# Building on a Tryptophan: A Minibinder for an HNH Endonuclease

The most distinctive residue of this site is a tryptophan on one of the target's helices: broad, aromatic and largely apolar. Around it lie a proline and a leucine that also offer apolar surface, several arginines, two aspartates, and a strand and loop whose exposed backbone can take part in hydrogen bonds. A good partner must satisfy both characters, greasy and polar.

The target is an HNH endonuclease from Actinomycetes, a member of a family of nucleases that cut DNA. Every structure and every outcome below was computed, and none was measured.

Target sequence: MVWCGWRCVEYVDDGVRNWHGAVRNPRIRRRFWARCVPDLGSGCVVWTGAISGRGHGRFWVGQGWVVIAHRYAWALTHDQIPPAMIAHRCDNPICQNPDHLVASSPRENAMDWVHRRDTIGSPLRDVRGAHGRAIAIRQAVREGRDLTAVLAEGISDADRRQIPLW

The starting binder is a minibinder of 70 residues.

Starting design: MNYRELWQEVMSGDVSLKGDKIIEKDGKLYYAVLVKDKDTGELYTQNIPFKTEKKLERFRKIFEIAIKNQ

Structure prediction before any mutation:
Amino acid sequence: MVWCGWRCVEYVDDGVRNWHGAVRNPRIRRRFWARCVPDLGSGCVVWTGAISGRGHGRFWVGQGWVVIAHRYAWALTHDQIPPAMIAHRCDNPICQNPDHLVASSPRENAMDWVHRRDTIGSPLRDVRGAHGRAIAIRQAVREGRDLTAVLAEGISDADRRQIPLW
Amino acid sequence: MNYRELWQEVMSGDVSLKGDKIIEKDGKLYYAVLVKDKDTGELYTQNIPFKTEKKLERFRKIFEIAIKNQ
């Protein structure tokens, strides 16, 4: 079960899959990055491929093996089998920028959840849900739109009334 | 050409990066790249405009990670 900045879960079963072969293969690495678009305003590297029901990128490595995209990005950068939990410090669940990926413990993950539950604009308060938010981010990048505006669209009317004017 | 187009051409394998540098011309900032066309072998340069040094640095950092060991 893998959590990424939100209650998205994929447990590690990859001990029998060839992670080192996948991250050391230049053709696979090139296909991976070709499905990404850098957004220089946020610093995120946004996944433009398939998105799971929980709002994460899905990357087909080959031979029927599909992984969560940011797990591949982490593994590629560290040349290691990815740990059970990798979070996004940017709160963009389809970001593949290794600088935005943090290996986290279950305790750290739970503490991050509590903070985000109470933060206006966070993934947990987005009216579109995790999947809808991820789809909107992907579409915005495809259209060259500003991610700030797309994220603001997910703020509820109630939350908008609580944003300070001063 | 913009940075997203450069990214796609390199990551698709249509061109390969052979050299790069940062240049400033008439007060405007460019990321200059030397690329080799995969199909023809032709070497040519492209100047990719950036509005700020911060954004160019941000792009260059992730671009380097993505092309490392290719």

Two binder helices made most of the modelled contacts. On helix 1, Tyr3, Arg4, Trp7, Gln8 and Met11 faced the target's Trp33, Cys36, Val37, Pro38 and Asp39. On helix 2, Arg58 and Phe59 met the loop around Leu40, Lys61 paired with Asp99, and Ile62 and Ala66 lay against Val45 and Trp33. In each round, edits were made to the current lead, which was replaced only when a variant ranked better.

## The Trp33 and Pro38 surface

Round 1 tested p.Trp7Phe/p.Ile65Val/p.Gln70Glu. The set was predicted to be tolerated, ranking about level with the lead, which stayed in place. In the lead, the binder's Trp7 packed against the target's Trp33, Cys36 and Pro38, and its side chain hydrogen-bonded to the backbone of Trp33 and Cys36. Phe7 kept the packing on Cys36 and Pro38 but lost the hydrogen bonds. Val65, on helix 2, settled more firmly against Trp33 and Pro98 than Ile65 had, while Glu70 lost a slight touch on the two arginines, Arg29 and Arg30. Retaining an aromatic ring at position 7 probably limited the damage.

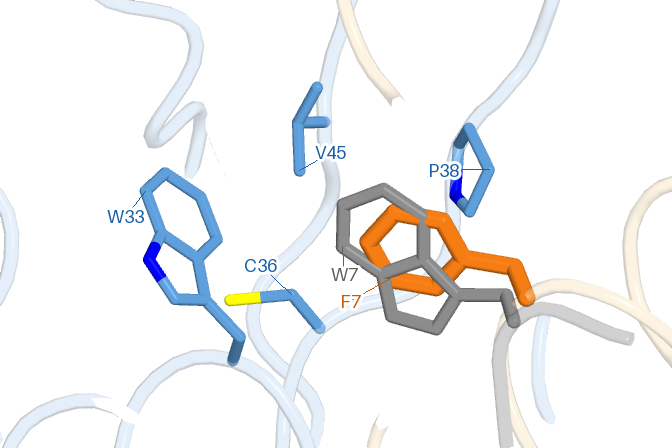
Close-up of p.Trp7Phe near target residues Trp33, Cys36, Pro38 and Val45, with the old side chain in gray, the new one in orange and the target's residues in blue. These views use one predicted model apiece and draw its polar contacts as dashes; the description keeps to bonds found in a majority of the models.

Round 2 returned to the starting design with p.Ile62Met/p.Lys68Tyr/p.Asn69Met, all on helix 2. The modelled interface deteriorated plainly, and the edits were dropped. Met62 added packing on Pro38 to that on Val45, and Met69 gained Arg29 and Leu76, but Tyr68 made no steady contact. Across on helix 1, Arg4 lost its hydrogen bond to the backbone of Val141, and Gln8 lost its own to Cys36. The added apolar contact perhaps did not repay those polar losses.

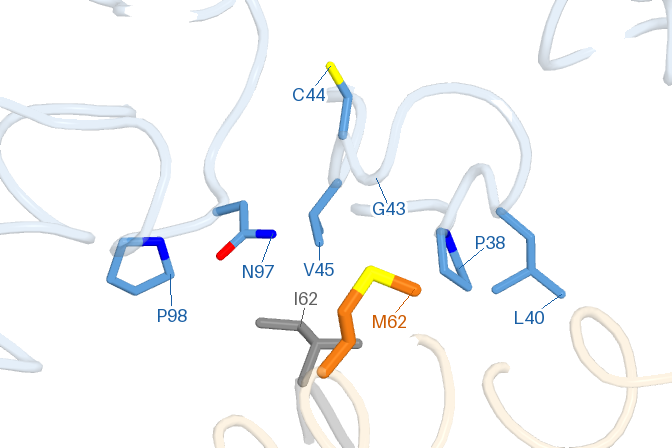
Close-up of p.Ile62Met near target residues Pro38, Val45 and Pro98.

Round 3 tried p.Arg4Leu/p.Phe59Leu/p.Ile65Glu on the same lead. It was expected to reduce affinity greatly, and was rejected. Arg4 had formed a salt bridge with the target's Asp39 and packed on Val37; Leu4 only grazed Val37 and Pro38. Leu59 still packed on Leu40, and Glu65 gained a hydrogen bond to Thr77. The likeliest cost is at position 4, since leucine has no charge to offer Asp39, though the three edits were not separated.

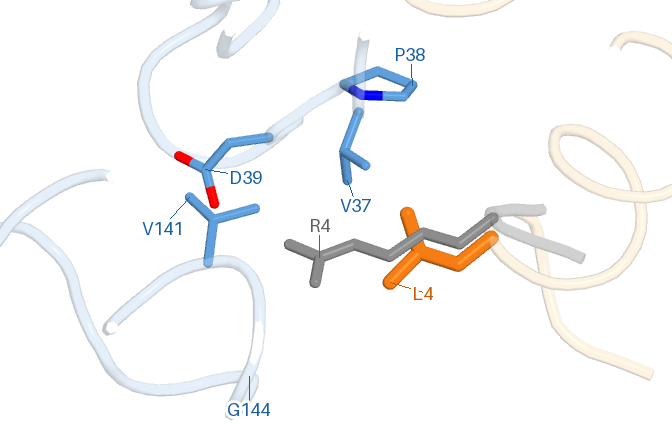
Close-up of p.Arg4Leu near target residues Val37, Asp39 and Val141.

## Trp7 and Ala66 beside Trp33

Round 4 combined p.Trp7Met/p.Lys55Gln. It was computed to be highly unfavorable, so the lead stood. The model could no longer place the binder with any certainty, which leaves no new contacts to read. What was at stake is clear: Trp7's packing and hydrogen bonds, and Lys55's packing on Leu40. Methionine is apolar but not aromatic, which may be why it fared worse here than phenylalanine had.

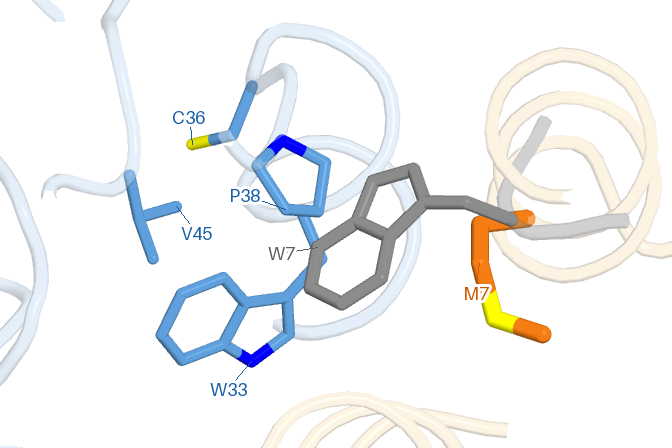
Close-up of p.Trp7Met near target residues Trp33, Cys36 and Pro38, with the variant laid onto the earlier design's pose.

Round 5 made two small changes, p.Ser12Ala/p.Ala66Ser. Despite their size, they were predicted to be severely damaging and were not kept. Ser12, on helix 1, had only brushed Arg30 and Ala34, and Ala12 lost even that. Ser66 still packed on Trp33, as Ala66 had. These contacts do not explain so large a drop.

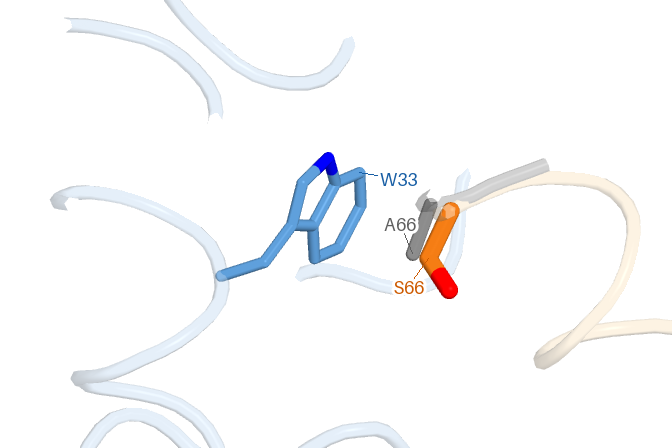
Close-up of p.Ala66Ser near target residue Trp33.

Round 6 placed larger side chains at three contact positions: p.Arg4Tyr/p.Trp7Arg/p.Ala66Arg. The modelled interface deteriorated drastically, and the starting design remained the lead. Again no trustworthy placement emerged. The edits removed Arg4's charge opposite Asp39 and Trp7's ring beside Trp33 and Pro38, and replaced the small Ala66 with a long, charged residue. Arginine at position 7 probably suits this largely apolar patch poorly, but any of the three could have contributed.

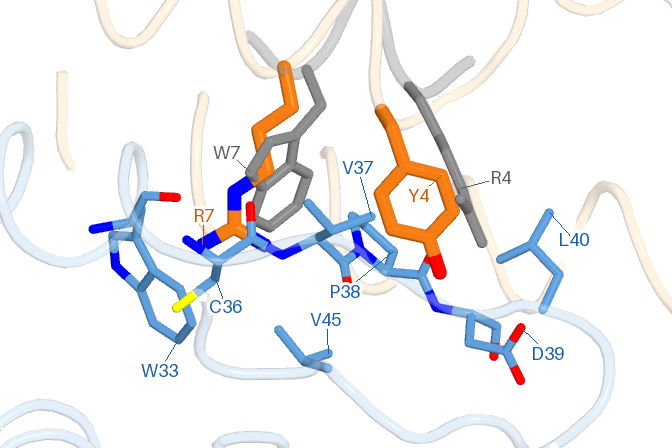
Close-up of p.Trp7Arg and p.Arg4Tyr near target residues Trp33, Pro38 and Asp39, with the variant laid onto the earlier design's pose.

## The Trp33 and Pro98 edge

Round 7 paired p.Lys55Glu/p.Ile65Leu. This variant was expected to enhance affinity, a plain gain, and became the current lead. Glu55 packed on the target's Leu40 just as Lys55 had. Leu65 packed on Trp33 and Pro98, where Ile65 had hardly made contact, and Tyr3 gained a hydrogen bond to the backbone of Leu40. Fuller apolar contact at position 65 may have helped. Yet Val65 had made the same contacts in round 1 without a net gain, and the share owed to Glu55 is unknown.

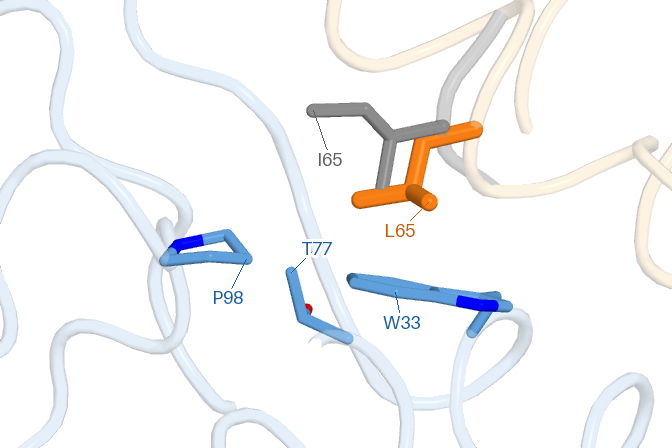
Close-up of p.Ile65Leu near target residues Trp33, Thr77 and Pro98.

Round 8 built on that new lead with p.Gln8Glu/p.Leu65Tyr/p.Ala66Met. It was predicted to be damaging, and the round 7 design was retained. Tyr65 kept the packing on Trp33 and Pro98 and added hydrogen bonds to Thr77, and Met66 still packed on Trp33. Glu8, however, lost Gln8's hydrogen bond to the backbone of Cys36, while Tyr3, Arg4 and Trp7 each lost a polar contact too. Gains on helix 2 seemingly failed to offset these losses on helix 1.

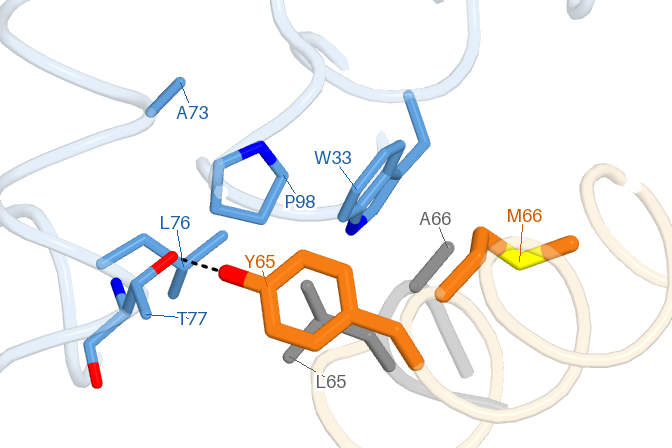
Close-up of p.Leu65Tyr and p.Ala66Met near target residues Trp33, Thr77 and Pro98.

Round 9 tested p.Gln8Trp/p.Arg58Ser/p.Leu65Asp. It was computed to be strongly unfavorable, and none of the edits was carried forward. Trp8 packed on Val37 but gave up the hydrogen bond to Cys36. Ser58 lost all of Arg58's contacts with Leu40 and Gly43 and its hydrogen bond to the backbone of Gly41, and Asp65 lost Trp33 and Pro98. A short serine and a charged aspartate were probably poor substitutes at those two sites, though their separate costs cannot be told.

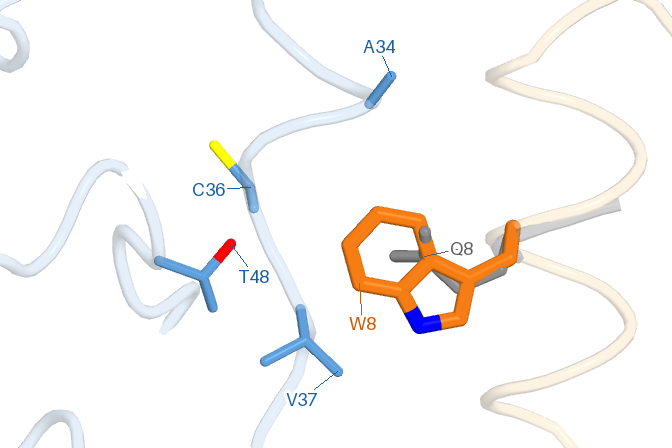
Close-up of p.Gln8Trp near target residues Ala34, Cys36 and Val37.

## The Pro38 to Gly43 strand and loop

Round 10 moved to the start of helix 1 with p.Tyr3Ile/p.Ala66Lys. A large loss of affinity was expected, and the lead was unchanged. Tyr3 had packed on the target's Pro38 and Leu40 while its side chain hydrogen-bonded to the backbone of both. The variant had no reliable pose to compare. Isoleucine is apolar but cannot make side-chain hydrogen bonds, a plausible part of the cost alongside the charge brought in at position 66.

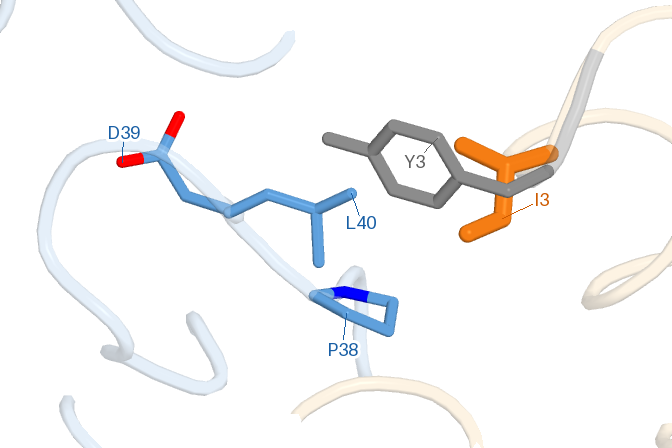
Close-up of p.Tyr3Ile near target residues Pro38, Asp39 and Leu40, with the variant laid onto the earlier design's pose.

Round 11 joined p.Trp7Ala/p.Arg58Tyr. The pair was predicted to be severely damaging and was discarded. With the binder's position uncertain, only the lost opportunities can be described: Trp7's contacts with Trp33, Cys36 and Pro38, and Arg58's hydrogen bonds to the backbone of Leu40 and Gly41. Alanine is probably too small to replace tryptophan's broad contact.

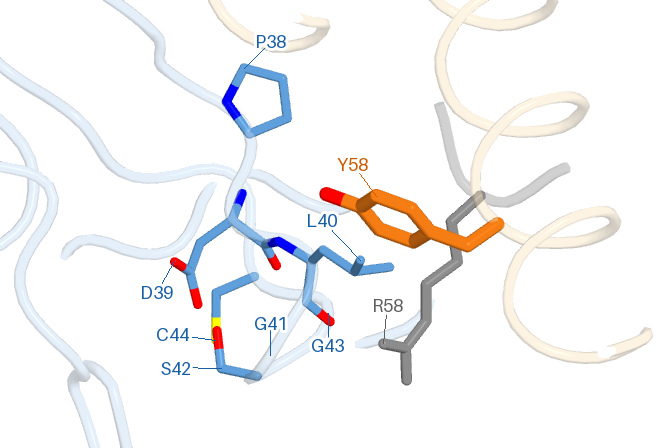
Close-up of p.Arg58Tyr near target residues Leu40, Gly41 and Gly43.

Round 12 offered a closer substitute for Tyr3, in p.Tyr3Phe/p.Ala66Met. Even so, the modelled interface deteriorated greatly, and the round 7 design stayed on as lead. Phe3 still packed on Pro38 and Leu40 but lost both hydrogen bonds, and Arg4's salt bridge with Asp39 disappeared. Met66 kept Trp33 and added Pro98. The missing hydroxyl of Tyr3 is a reasonable suspect, though Met66 may share the blame.

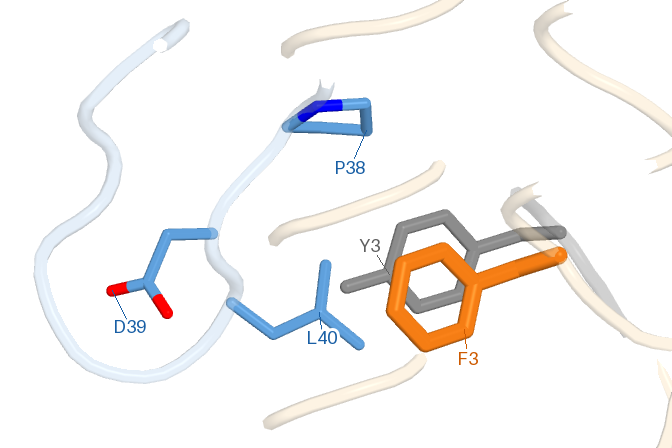
Close-up of p.Tyr3Phe near target residues Pro38, Asp39 and Leu40.

## The Arg29 and Arg30 corner

Round 13 changed three residues near the target's arginines: p.Met11Val/p.Asn69Leu/p.Gln70Leu. The combination was predicted to be advantageous, a plain improvement, and it became the current lead. Val11 kept Met11's packing on Trp33 and Ala34. Leu69 packed on Trp33 and Leu76, where Asn69 had made only slight contact with Pro26 and Arg29. Leu70 exchanged Gln70's hydrogen bond to Arg30 for packing on Arg30 and Trp33. The extra apolar contact probably outweighed the loss of Arg4's salt bridge and one Tyr3 hydrogen bond, but the edits' shares are unresolved.

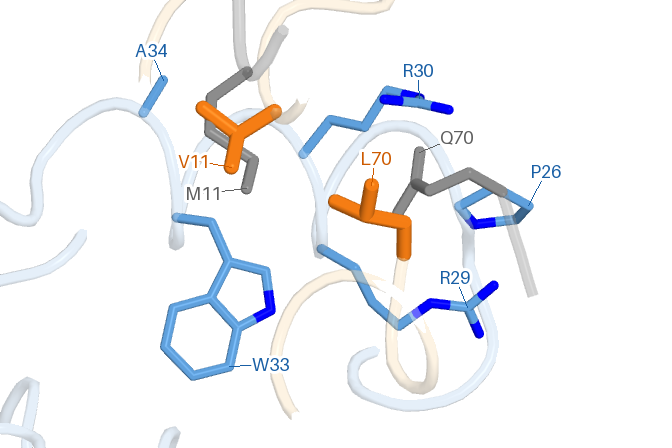
Close-up of p.Met11Val and p.Gln70Leu near target residues Arg29, Arg30, Trp33 and Ala34.

Round 14 revisited this corner with p.Val11Tyr/p.Lys61Asn/p.Leu70Asp. It was computed to be highly unfavorable, so the round 13 design held. Asp70 formed a salt bridge with Arg30 but gave up packing on Trp33. Tyr11 still packed on Trp33 and Ala34. Asn61 lost Lys61's salt bridge with the target's Asp99, a likely cost because asparagine carries no charge. Arg4 even regained its pairing with Asp39, so contacts gained elsewhere did not rescue the set.

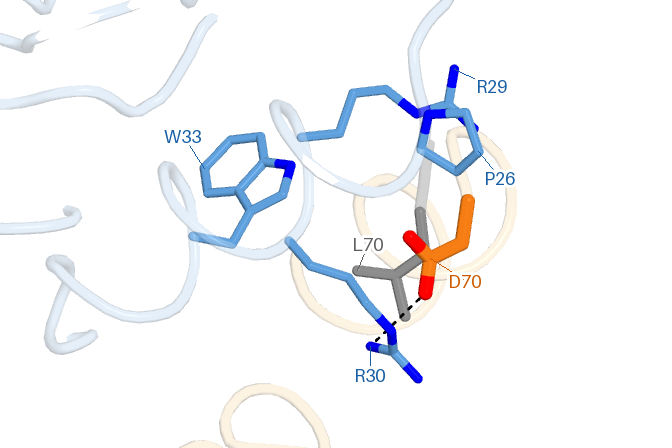
Close-up of p.Leu70Asp near target residues Arg29, Arg30 and Trp33.

## The Leu40 loop and the helix 1 rim

Round 15 tested p.Arg58His/p.Phe59Arg. It was expected to reduce affinity severely, and both edits were abandoned. His58 kept the hydrogen bonds to the backbone of Leu40 and Gly41 and added one to Ser42. Arg59 still packed on Leu40, but Phe50 and Glu55 no longer did. A charged side chain probably suits Leu40 less well than phenylalanine's large apolar ring, although the contacts account for the size of the drop only in part.

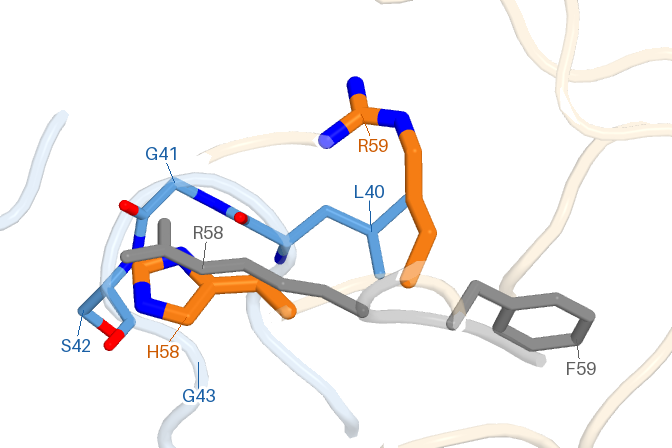
Close-up of p.Arg58His and p.Phe59Arg near target residues Leu40, Gly41, Ser42 and Gly43.

Round 16 made three edits at or beyond the rim: p.Glu9Ala/p.Ser12Thr/p.Glu24Ile. The modelled interface improved plainly, and this variant took over as the current lead. Neither Ala9 nor Ile24 touched the target, and nor had the glutamates they replaced. Thr12 lightly met Arg30 and Ala34, and Gln8 gained a hydrogen bond to the backbone of Ala34. These modest changes do not fully explain the gain.

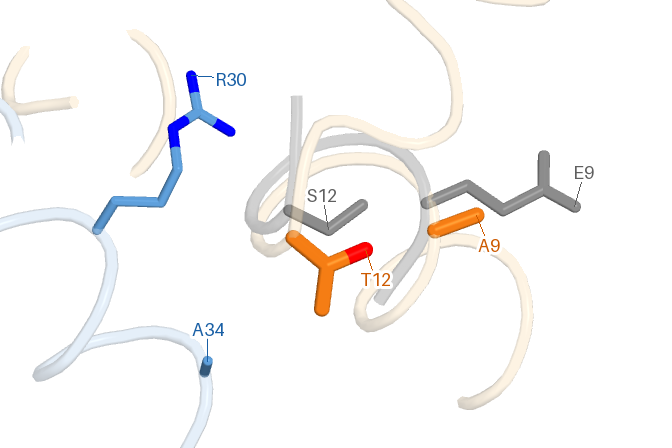
Close-up of p.Ser12Thr and p.Glu9Ala near target residues Arg30 and Ala34.

## The complete interface

The design from round 16 was the overall best, predicted to be far better than the start. It carries the edits of rounds 7, 13 and 16, and its modelled pose is confident. Arg4's salt bridge with Asp39 is present again.

Final design: MNYRELWQAVVTGDVSLKGDKIIIKDGKLYYAVLVKDKDTGELYTQNIPFKTEKELERFRKIFELAIKLL

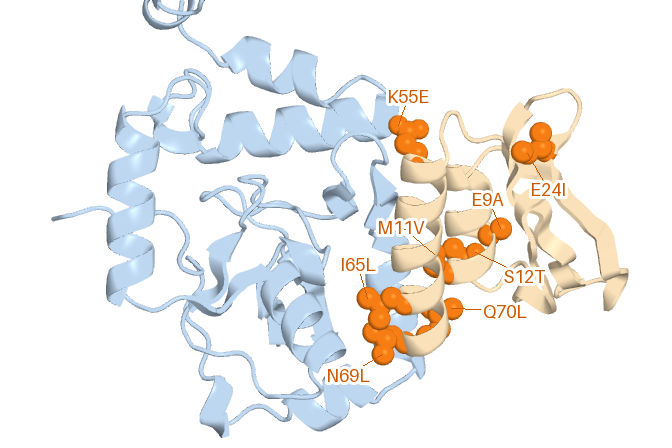
The whole final complex, with the target in pale blue, the binder in pale orange and the side chains that differ from the start as orange spheres.

## What this target wants from a binder

The predictions favor an aromatic residue at position 7, against Trp33, Cys36 and Pro38. Tryptophan was kept and phenylalanine was tolerated, while every round with methionine, arginine or alanine there fell sharply. At position 3 they favor tyrosine, which pairs a ring for Pro38 and Leu40 with a hydroxyl for hydrogen bonding. Both replacements failed, though each came with an edit at position 66.

Positive charge is favored at positions 4, 58 and 61, facing Asp39, the backbone of the Leu40 loop, and Asp99. The support is suggestive, not isolated: Arg4's salt bridge was absent from one improved model, and His58 failed while keeping its hydrogen bonds. Phe59 is best left in place over Leu40, with the same caution.

Beside Trp33, Leu76 and Pro98, the best design uses leucine at positions 65, 69 and 70. Acidic residues at position 65 appeared only in rounds with large losses. Position 66 seems to prefer the small, apolar alanine, since serine, methionine, lysine and arginine all appeared in losing sets, but none was tested alone.

The broad lesson is to cover the apolar patch with aromatic and aliphatic side chains while keeping the polar contacts around its edge. What to avoid is charge against Trp33, small or non-aromatic replacements for Trp7, and trading established polar contacts on helix 1 for a little extra packing elsewhere.